# Antibody Fv design against a bacterial thioredoxin

Target, thioredoxin from a Bdellovibrionales bacterium: MESFAACEKCQAVNRVNLATAQGRTPICAKCKEKLPIHAGVVTVTDKTMASLTSGSPIPVVVDFWADWCGPCKAFAPIFADVARELGGRFVFAKLDTDANPHSSARFNIRGIPSLIAFSKGKELARSSGAMPPQAFKSWLAGLAR

Starting Fv, numbered sequentially along each chain: VH: QVQLVQSGAEVKKPGASVKVSCKASGYDFTNLILHWVRQAPGQGLEWIGKINTRDDETHFNQKFEDRATLTVDRSTSTVYMELSSLRSEDTAVYYCAKTRMLFVGYWGQGTTVTVSS VL: DIQMTQSPSSLSASVGDRVTITCRTSGNINEFLAWYQQKPGKAPKLLIYNADNLADAVPSRFSGSGSGTDYTLTISSLQPEDFATYYCQHSDPYSLTFGGGTKVEIK

Computed backbone of the complex, before any changes:
């Protein structure tokens, strides 16, 4: 089972083996910095969004969130559980909207949580609001073509 | 909970510099964007600039670009705003504020800077 | 550079009144606008973000509306604690711009 992470320092997109990454942080093959992945969930920022969404060979689902957002925090464990189940089919990524104003503006994020799915740099779909696990999986299944 | 605690009031003479601190807690300081905003007595709010603590990237209001400096001390989770070549028009309350999406949602208590002969 | 014109600069109102404050921008800001309340001696408090989203713990008598270049803050029934100065604010990823403020005073 593989996922993909963009290096914060050099923006190189790295393939990550999820089985071997469970106990250790993978490093960037190019610059040897630690990759922003934890428990199968990738962190993206204004610096890495374009690289990851364009460079991933599988679709990328981004959860736009913030620490003050109650519904975002309620959704986080659902997102993490689905990432564990469906890792390798999608890259599961999170972006902190308080720290990443360029992505918030570019994707016109008016409310959170918001989900946006990407393939080859193009937006496939988006959804507003937290979802129960079955709704989230159904939404993802609709993208798998 | 995010808290921003600023240094105490300052009295300065024209031509001097002032350095105001803003200590942040309750948030990941390695990934924090802080704005500085001032308010002269009886006046509105005026944006000075911002700093991203991840990479020290700064942006300034053009009015302040040549006099204002923003720096980070990661060991103390503190951001500093320094304003040089002070004039009486710089008398104001100076606030640090943390982003909430594209806006600011968490404010420090303010630091009064008085510039007088 | 986006210029912000806030009106009125001050108003007098009674408890229970409906109060409307406007903010007009020099160009389309795509609803990237916030409203703040400030009481004397205190830091501003965020009321509304992205034109119409109520911030946490803000009473429902506050509402925001508008699009393009014209935005409005409404207080549906003014309360004693609402006498304050109100600011609109526009953001882009690089900078902040504040309106001139509207002082709401007791009649």

All structures and effects here are computed, with each outcome drawn from a comparison of predicted interfaces rather than from an experiment.

## 1. Heavy-chain Y27H and light-chain N50W

The Y27H/N50W mutant underperforms in silico, so the starting design remains the parent sequence. In CDR-H1, histidine stays against target D67 and hydrogen-bonds to it in place of D96. In CDR-L2, tryptophan lies against target I109 and R110, moving the backbone hydrogen bond from R110 to I109. Heavy-chain M101 gains contact with R110, while heavy-chain T99 loses its hydrogen bond to the target D98 backbone. Either mutation could be responsible for the decline.

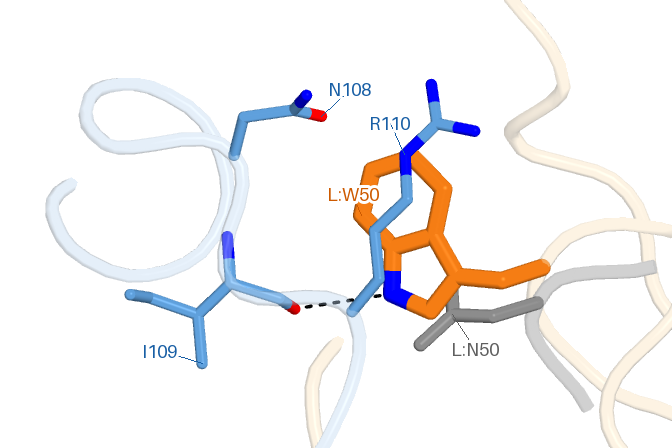
Light-chain N50W beside target N108, I109 and R110, with the old side chain in gray, the new one in orange and the target residues in blue. Throughout, dashed lines are the polar contacts of just the one model drawn; the text goes by what most predictions agree on, which may be fewer bonds.

## 2. Heavy-chain D55N and light-chain P93D

With D55N and P93D together, computed binding goes down sharply. The model cannot place this mutant reliably, so its contacts are unknown. In the parent sequence, D55 in CDR-H2 forms a salt bridge with target K47, and P93 in CDR-L3 rests on the target's helical residues P101, H102 and A105. The pair removes a charge from the salt bridge and adds one at a largely nonpolar contact, and either change could hurt.

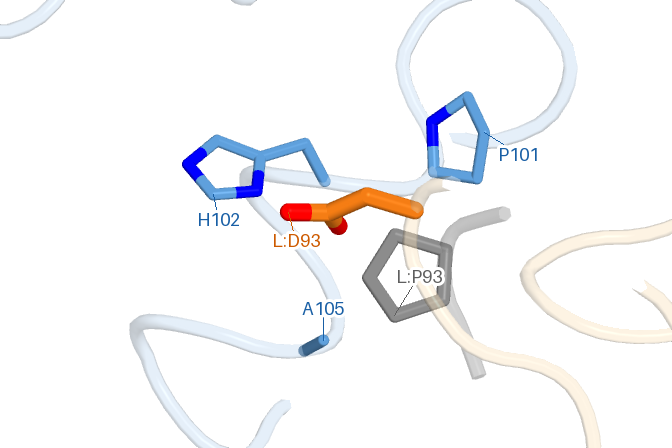
Light-chain P93D with target P101, H102 and A105.

## 3. Light-chain P93E

P93E makes the Fv less likely to bind, by the model. Glutamate keeps the contact with target H102 but loses P101 and A105. A compact, nonpolar ring probably fits this helix surface better than a flexible, charged side chain, and proline may also hold CDR-L3 in shape.

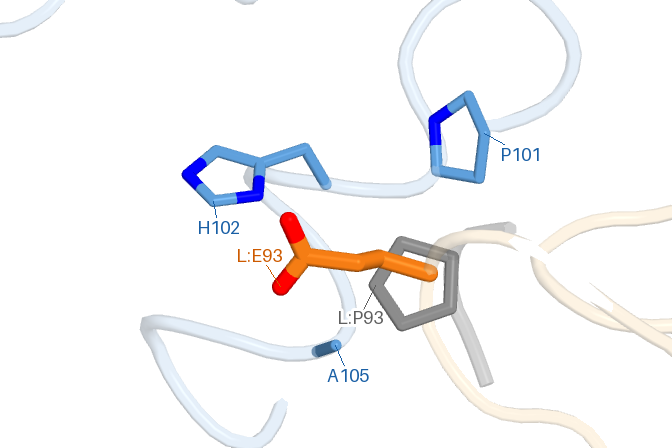
Light-chain P93E shown against target P101, H102 and A105.

## 4. Light-chain Y49R

Y49R leaves computed binding about level, and the parent sequence is retained. The framework tyrosine lies against target W68, whereas arginine finds no lasting partner. Heavy-chain M101 picks up target R110 and G111, while the heavy-chain T99 hydrogen bond and the packing of light-chain E31 against R110 disappear. The tyrosine contact seems dispensable, or else the rearrangement makes up for it.

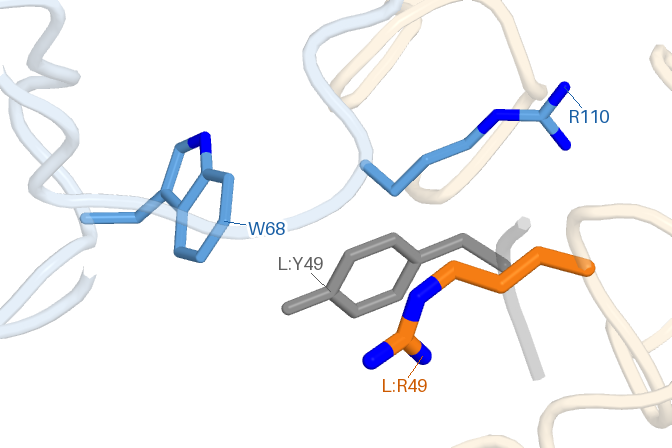
Light-chain Y49R near target W68 and R110.

## 5. Heavy-chain T99P

The T99P mutant outperforms in silico and becomes the parent sequence. Threonine at this CDR-H3 position hydrogen-bonds to the backbone of target D98, which proline only brushes. Light-chain F32 also takes over from E31 in packing against target R110. The local contacts do not explain the gain, but proline restricts the backbone and may steady the loop in a useful shape.

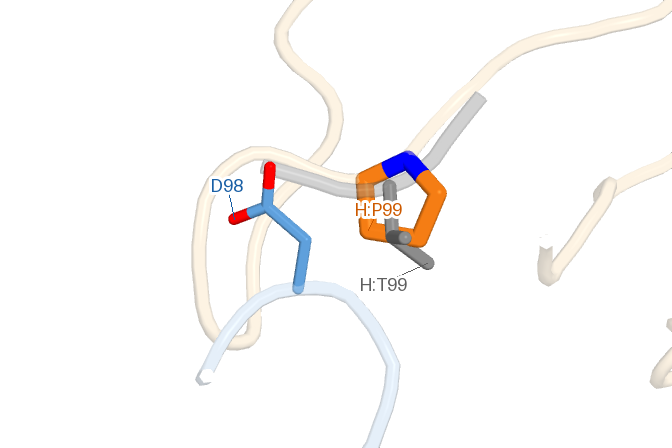
Heavy-chain T99P next to target D98.

## 6. Heavy-chain R54Q

Computed binding goes down steeply with R54Q. In the parent sequence, this CDR-H2 arginine lies along target E8 and forms a salt bridge with it. The shorter, neutral glutamine only grazes E8 and T45. Light-chain N53 gains a hydrogen bond to the target R110 backbone, and light-chain F32 loses its contact with R110. The loss of arginine's charge and reach is the likeliest cause.

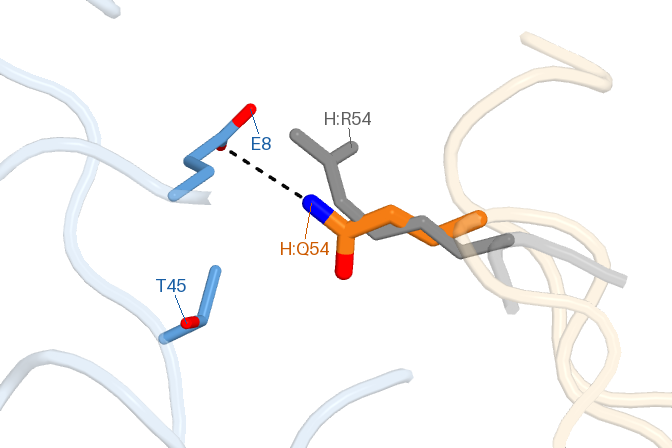
Heavy-chain R54Q with target E8 and T45.

## 7. Heavy-chain N31S and K50L

By the model, the N31S/K50L mutant is more likely to bind, and both mutations join T99P in the parent sequence. Serine in CDR-H1 skims target D96 and A99 much as asparagine does. In CDR-H2, leucine gives up lysine's faint contact with target P101.

The gains appear elsewhere. Heavy-chain E57 forms a salt bridge with target K47, and light-chain Y94 hydrogen-bonds to target D46 and settles against P101. Removing the lysine may free these neighbors to engage, but the effects of the two mutations cannot be separated.

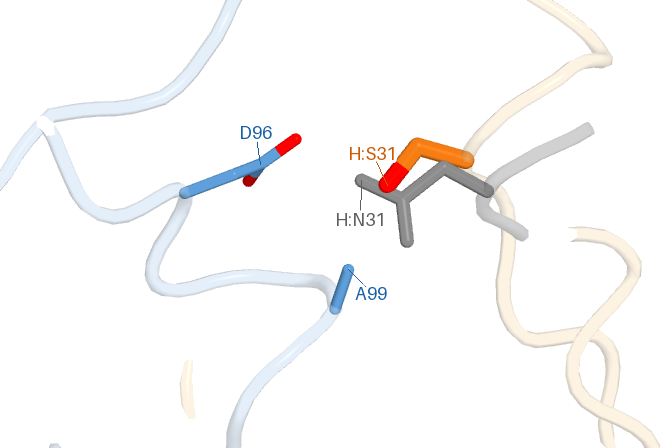
Heavy-chain N31S beside target D96 and A99.

## 8. Heavy-chain P99R

P99R underperforms by a wide margin in silico. Proline now sits against target D98, while arginine reaches to P101 and makes no salt bridge with that aspartate. Heavy-chain E57 loses its salt bridge with target K47, although light-chain E31 regains packing against R110. Since threonine is tolerated here and proline does better, the position appears to need a compact side chain.

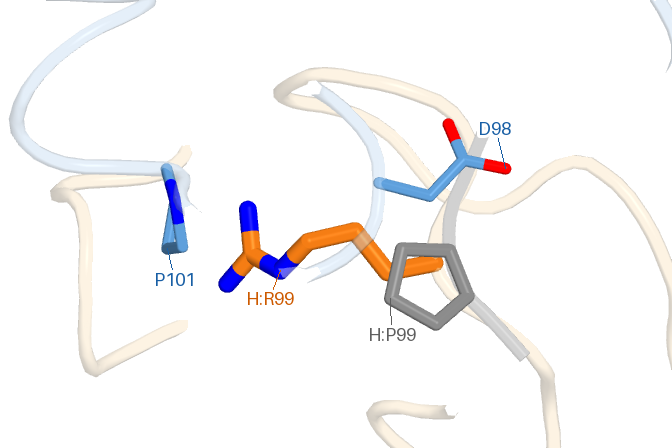
Heavy-chain P99R near target D98 and P101.

## 9. Heavy-chain L102I

Computed binding goes down with L102I. This CDR-H3 leucine spans target P101 and A105, but isoleucine reaches only P101. Light-chain P93 also loses target P101, and light-chain Y94 loses H102. The isomers are similarly hydrophobic, so shape is the likely issue: branching closer to the backbone may disturb how both loops meet the helix.

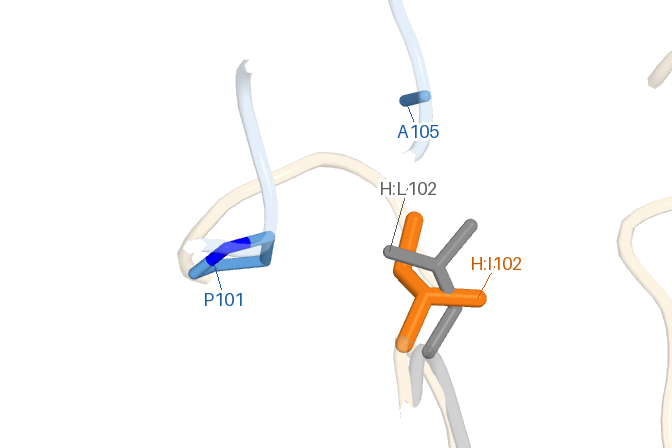
Heavy-chain L102I against target P101 and A105.

## 10. Light-chain N50I

The model rates the N50I mutant as less likely to bind. Isoleucine touches target R110 but has no polar group to reproduce asparagine's hydrogen bond to its backbone. Heavy-chain M101 also loses contact with target I112. Nonpolar packing seems a poor substitute for the hydrogen bond at this exposed stretch of target loop.

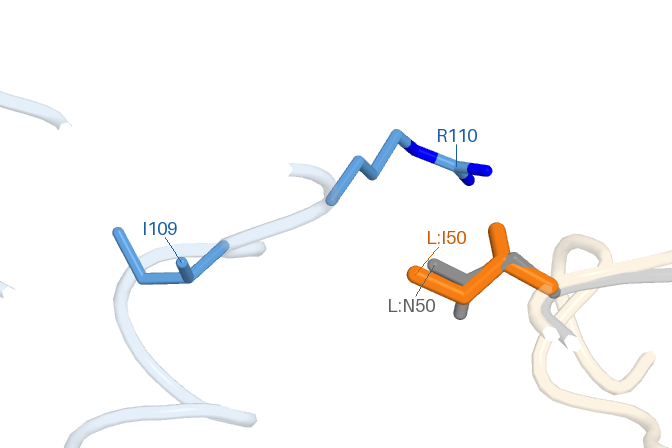
Light-chain N50I beside target I109 and R110.

## 11. Heavy-chain K98V

K98V underperforms the parent sequence in silico. The CDR-H3 lysine forms a salt bridge with target D98, whereas the short, uncharged valine makes no consistent contact. Heavy-chain Y27 also loses target D67 and D96, and heavy-chain R54 loses its current contact with T45. Light-chain Y94 gains packing against target D46. This acidic part of the target probably favors a positive charge that can reach it.

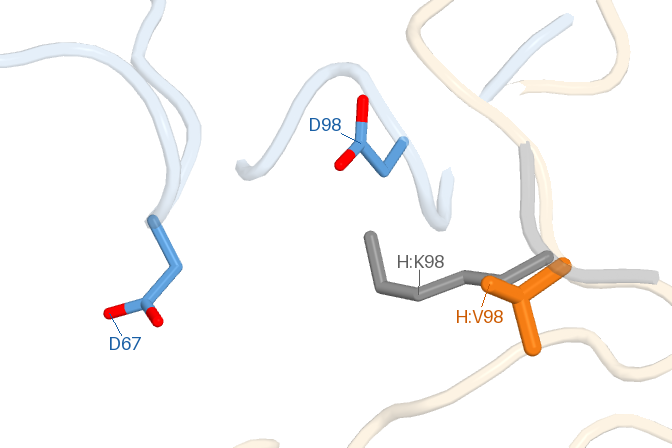
Heavy-chain K98V with target D67 and D98.

## 12. Heavy-chain Y27K

Y27K has little effect on computed binding and is not carried forward. Tyrosine lies against target D67 and hydrogen-bonds to D96, while lysine engages neither steadily, despite its complementary charge. Heavy-chain R54 again loses target T45. These contacts appear to contribute little, which points to the lost salt bridge as the main cost of heavy-chain K98V.

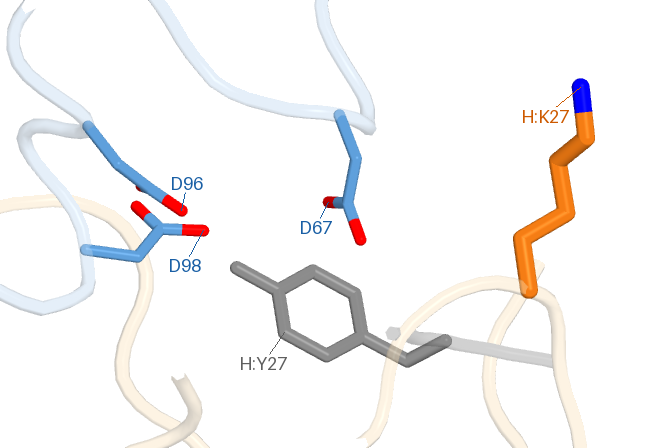
Heavy-chain Y27K near target D67, D96 and D98.

## 13. Heavy-chain N52L

The N52L mutant performs on a par with the parent sequence in silico and is not adopted. Both side chains make only glancing contact with target A99 from CDR-H2, and light-chain Y94 loses H102 in the mutant. The position seems too loosely engaged for added hydrophobicity to help.

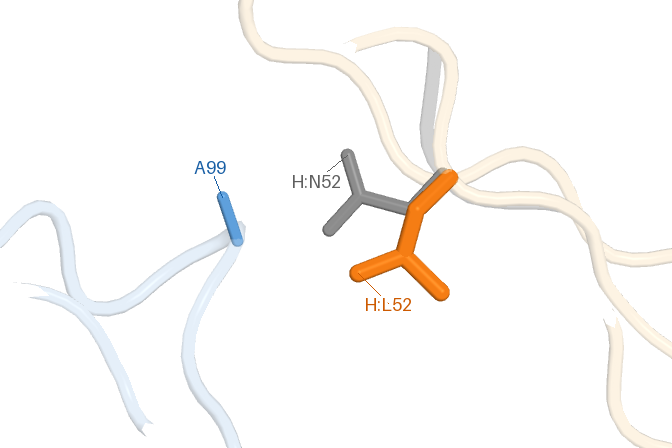
Heavy-chain N52L next to target A99.

## 14. Light-chain P93K

With P93K, the Fv is less likely to bind, by the model. Lysine only skims target P101 and H102 and loses A105, all of which proline covers. Neighboring light-chain Y94 loses H102 as well. Glutamate also underperforms here, so the problem is probably the loss of proline's fit and rigidity, whichever charge replaces it.

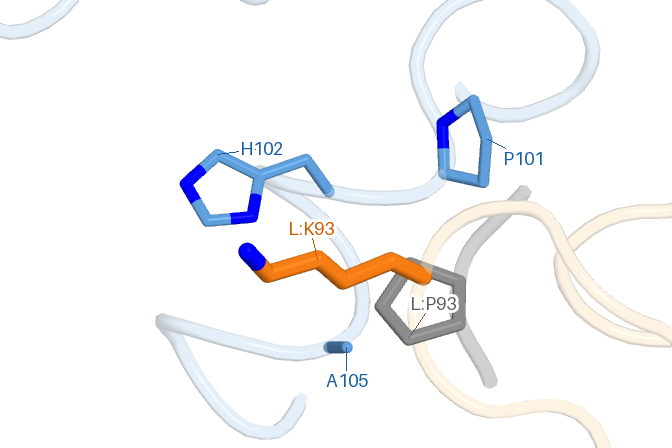
Light-chain P93K with target P101, H102 and A105.

## 15. Heavy-chain Y27N

Computed binding holds roughly steady with Y27N, and the parent sequence stays as it is. Asparagine keeps only a light touch on target D67 and drops the hydrogen bond to D96, while heavy-chain R54 loses target T45. Together with the lysine mutant, this suggests that the aromatic ring is optional.

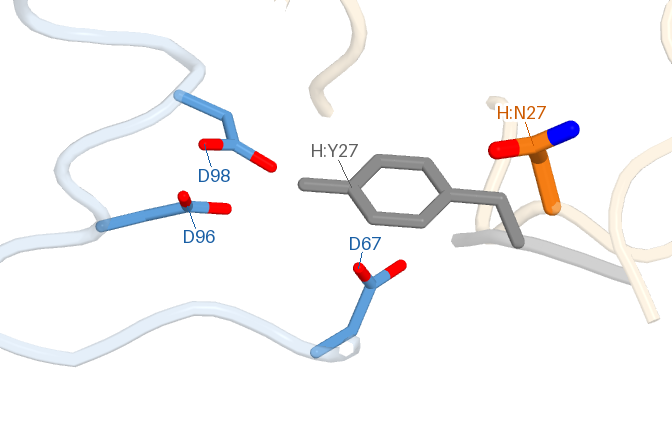
Heavy-chain Y27N beside target D67, D96 and D98.

## 16. Heavy-chain D55E and R100Y

The D55E/R100Y mutant underperforms badly in silico. In CDR-H2, glutamate keeps the salt bridge with target K47, adds packing against it and avoids aspartate's close approach to the like-charged target E8. In CDR-H3, tyrosine lies against target W68 as arginine does, and heavy-chain Y106 joins it.

Elsewhere in the heavy chain, E57 loses its salt bridge with target K47, Y27 its hydrogen bond to D96, and R54 its contact with T45. The longer acid may displace E57, or the tyrosine may shift CDR-H3, but neither mutation is tested alone.

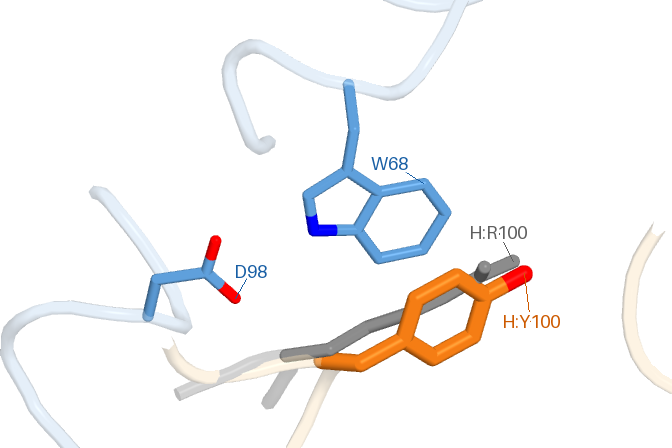
Heavy-chain R100Y with target W68 and D98.

## 17. Heavy-chain D55V and light-chain Y94G

D55V with Y94G sends computed binding far down, and the model finds no dependable placement for the mutant. Valine cannot form aspartate's salt bridge with target K47. Glycine removes the CDR-L3 side chain that hydrogen-bonds to target D46 and covers P101 and H102, and it may loosen the loop. How much each mutation contributes is unknown.

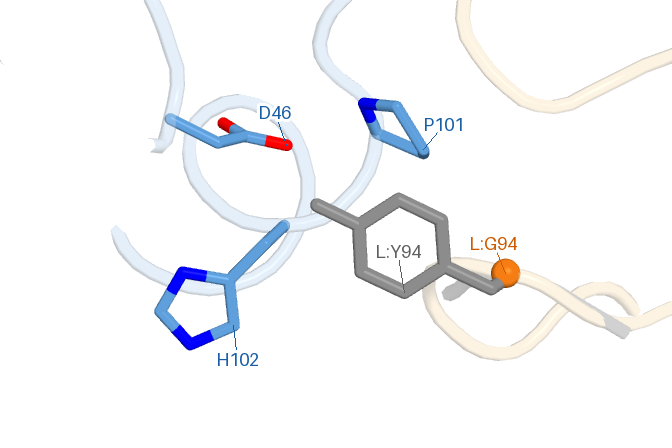
Light-chain Y94G, laid onto the parent sequence's pose, with target D46, P101 and H102.

## Final design and what the target favors

The best design is mutant 7, which carries heavy-chain N31S, K50L and T99P. It far outperforms the starting Fv in silico, and its interface is predicted with confidence.

Final sequence: VH: QVQLVQSGAEVKKPGASVKVSCKASGYDFTSLILHWVRQAPGQGLEWIGLINTRDDETHFNQKFEDRATLTVDRSTSTVYMELSSLRSEDTAVYYCAKPRMLFVGYWGQGTTVTVSS VL: DIQMTQSPSSLSASVGDRVTITCRTSGNINEFLAWYQQKPGKAPKLLIYNADNLADAVPSRFSGSGSGTDYTLTISSLQPEDFATYYCQHSDPYSLTFGGGTKVEIK

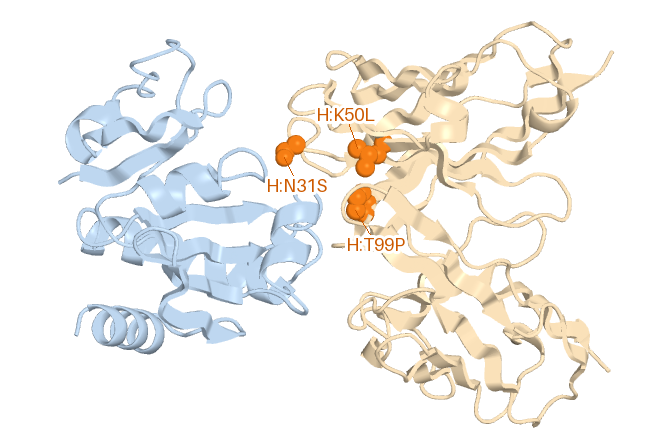
The whole final complex, with the target in pale blue, the Fv in pale orange and the side chains that differ from the start as orange spheres.

On the target helix at P101, H102 and A105, the predictions favor closely fitting nonpolar side chains, namely leucine at heavy-chain 102 and proline at light-chain 93. Heavy-chain I33 and light-chain Y94 complete that patch. Heavy-chain M101 lies against target W68, T97, I109 and I112, though neither it nor I33 is varied here.

Among the polar contacts, the model favors lysine at heavy-chain 98 for target D98, arginine at heavy-chain 54 near E8 and T45, and asparagine at light-chain 50 for the R110 backbone. The final design also pairs heavy-chain D55 and E57 with target K47, and light-chain E31 with R110. Every mutant that changes D55 does much worse, but always alongside a second mutation, so keeping it is a precaution.

Proline is the preferred residue tried at heavy-chain 99, and heavy-chain S31 and L50 are favored as a pair. Heavy-chain 27 and 52 and light-chain 49 tolerate the single mutations tried. The predictions argue against long, charged residues at light-chain 93 or heavy-chain 99, isoleucine at heavy-chain 102, and trading the polar contacts of heavy-chain K98 or light-chain N50 for nonpolar side chains.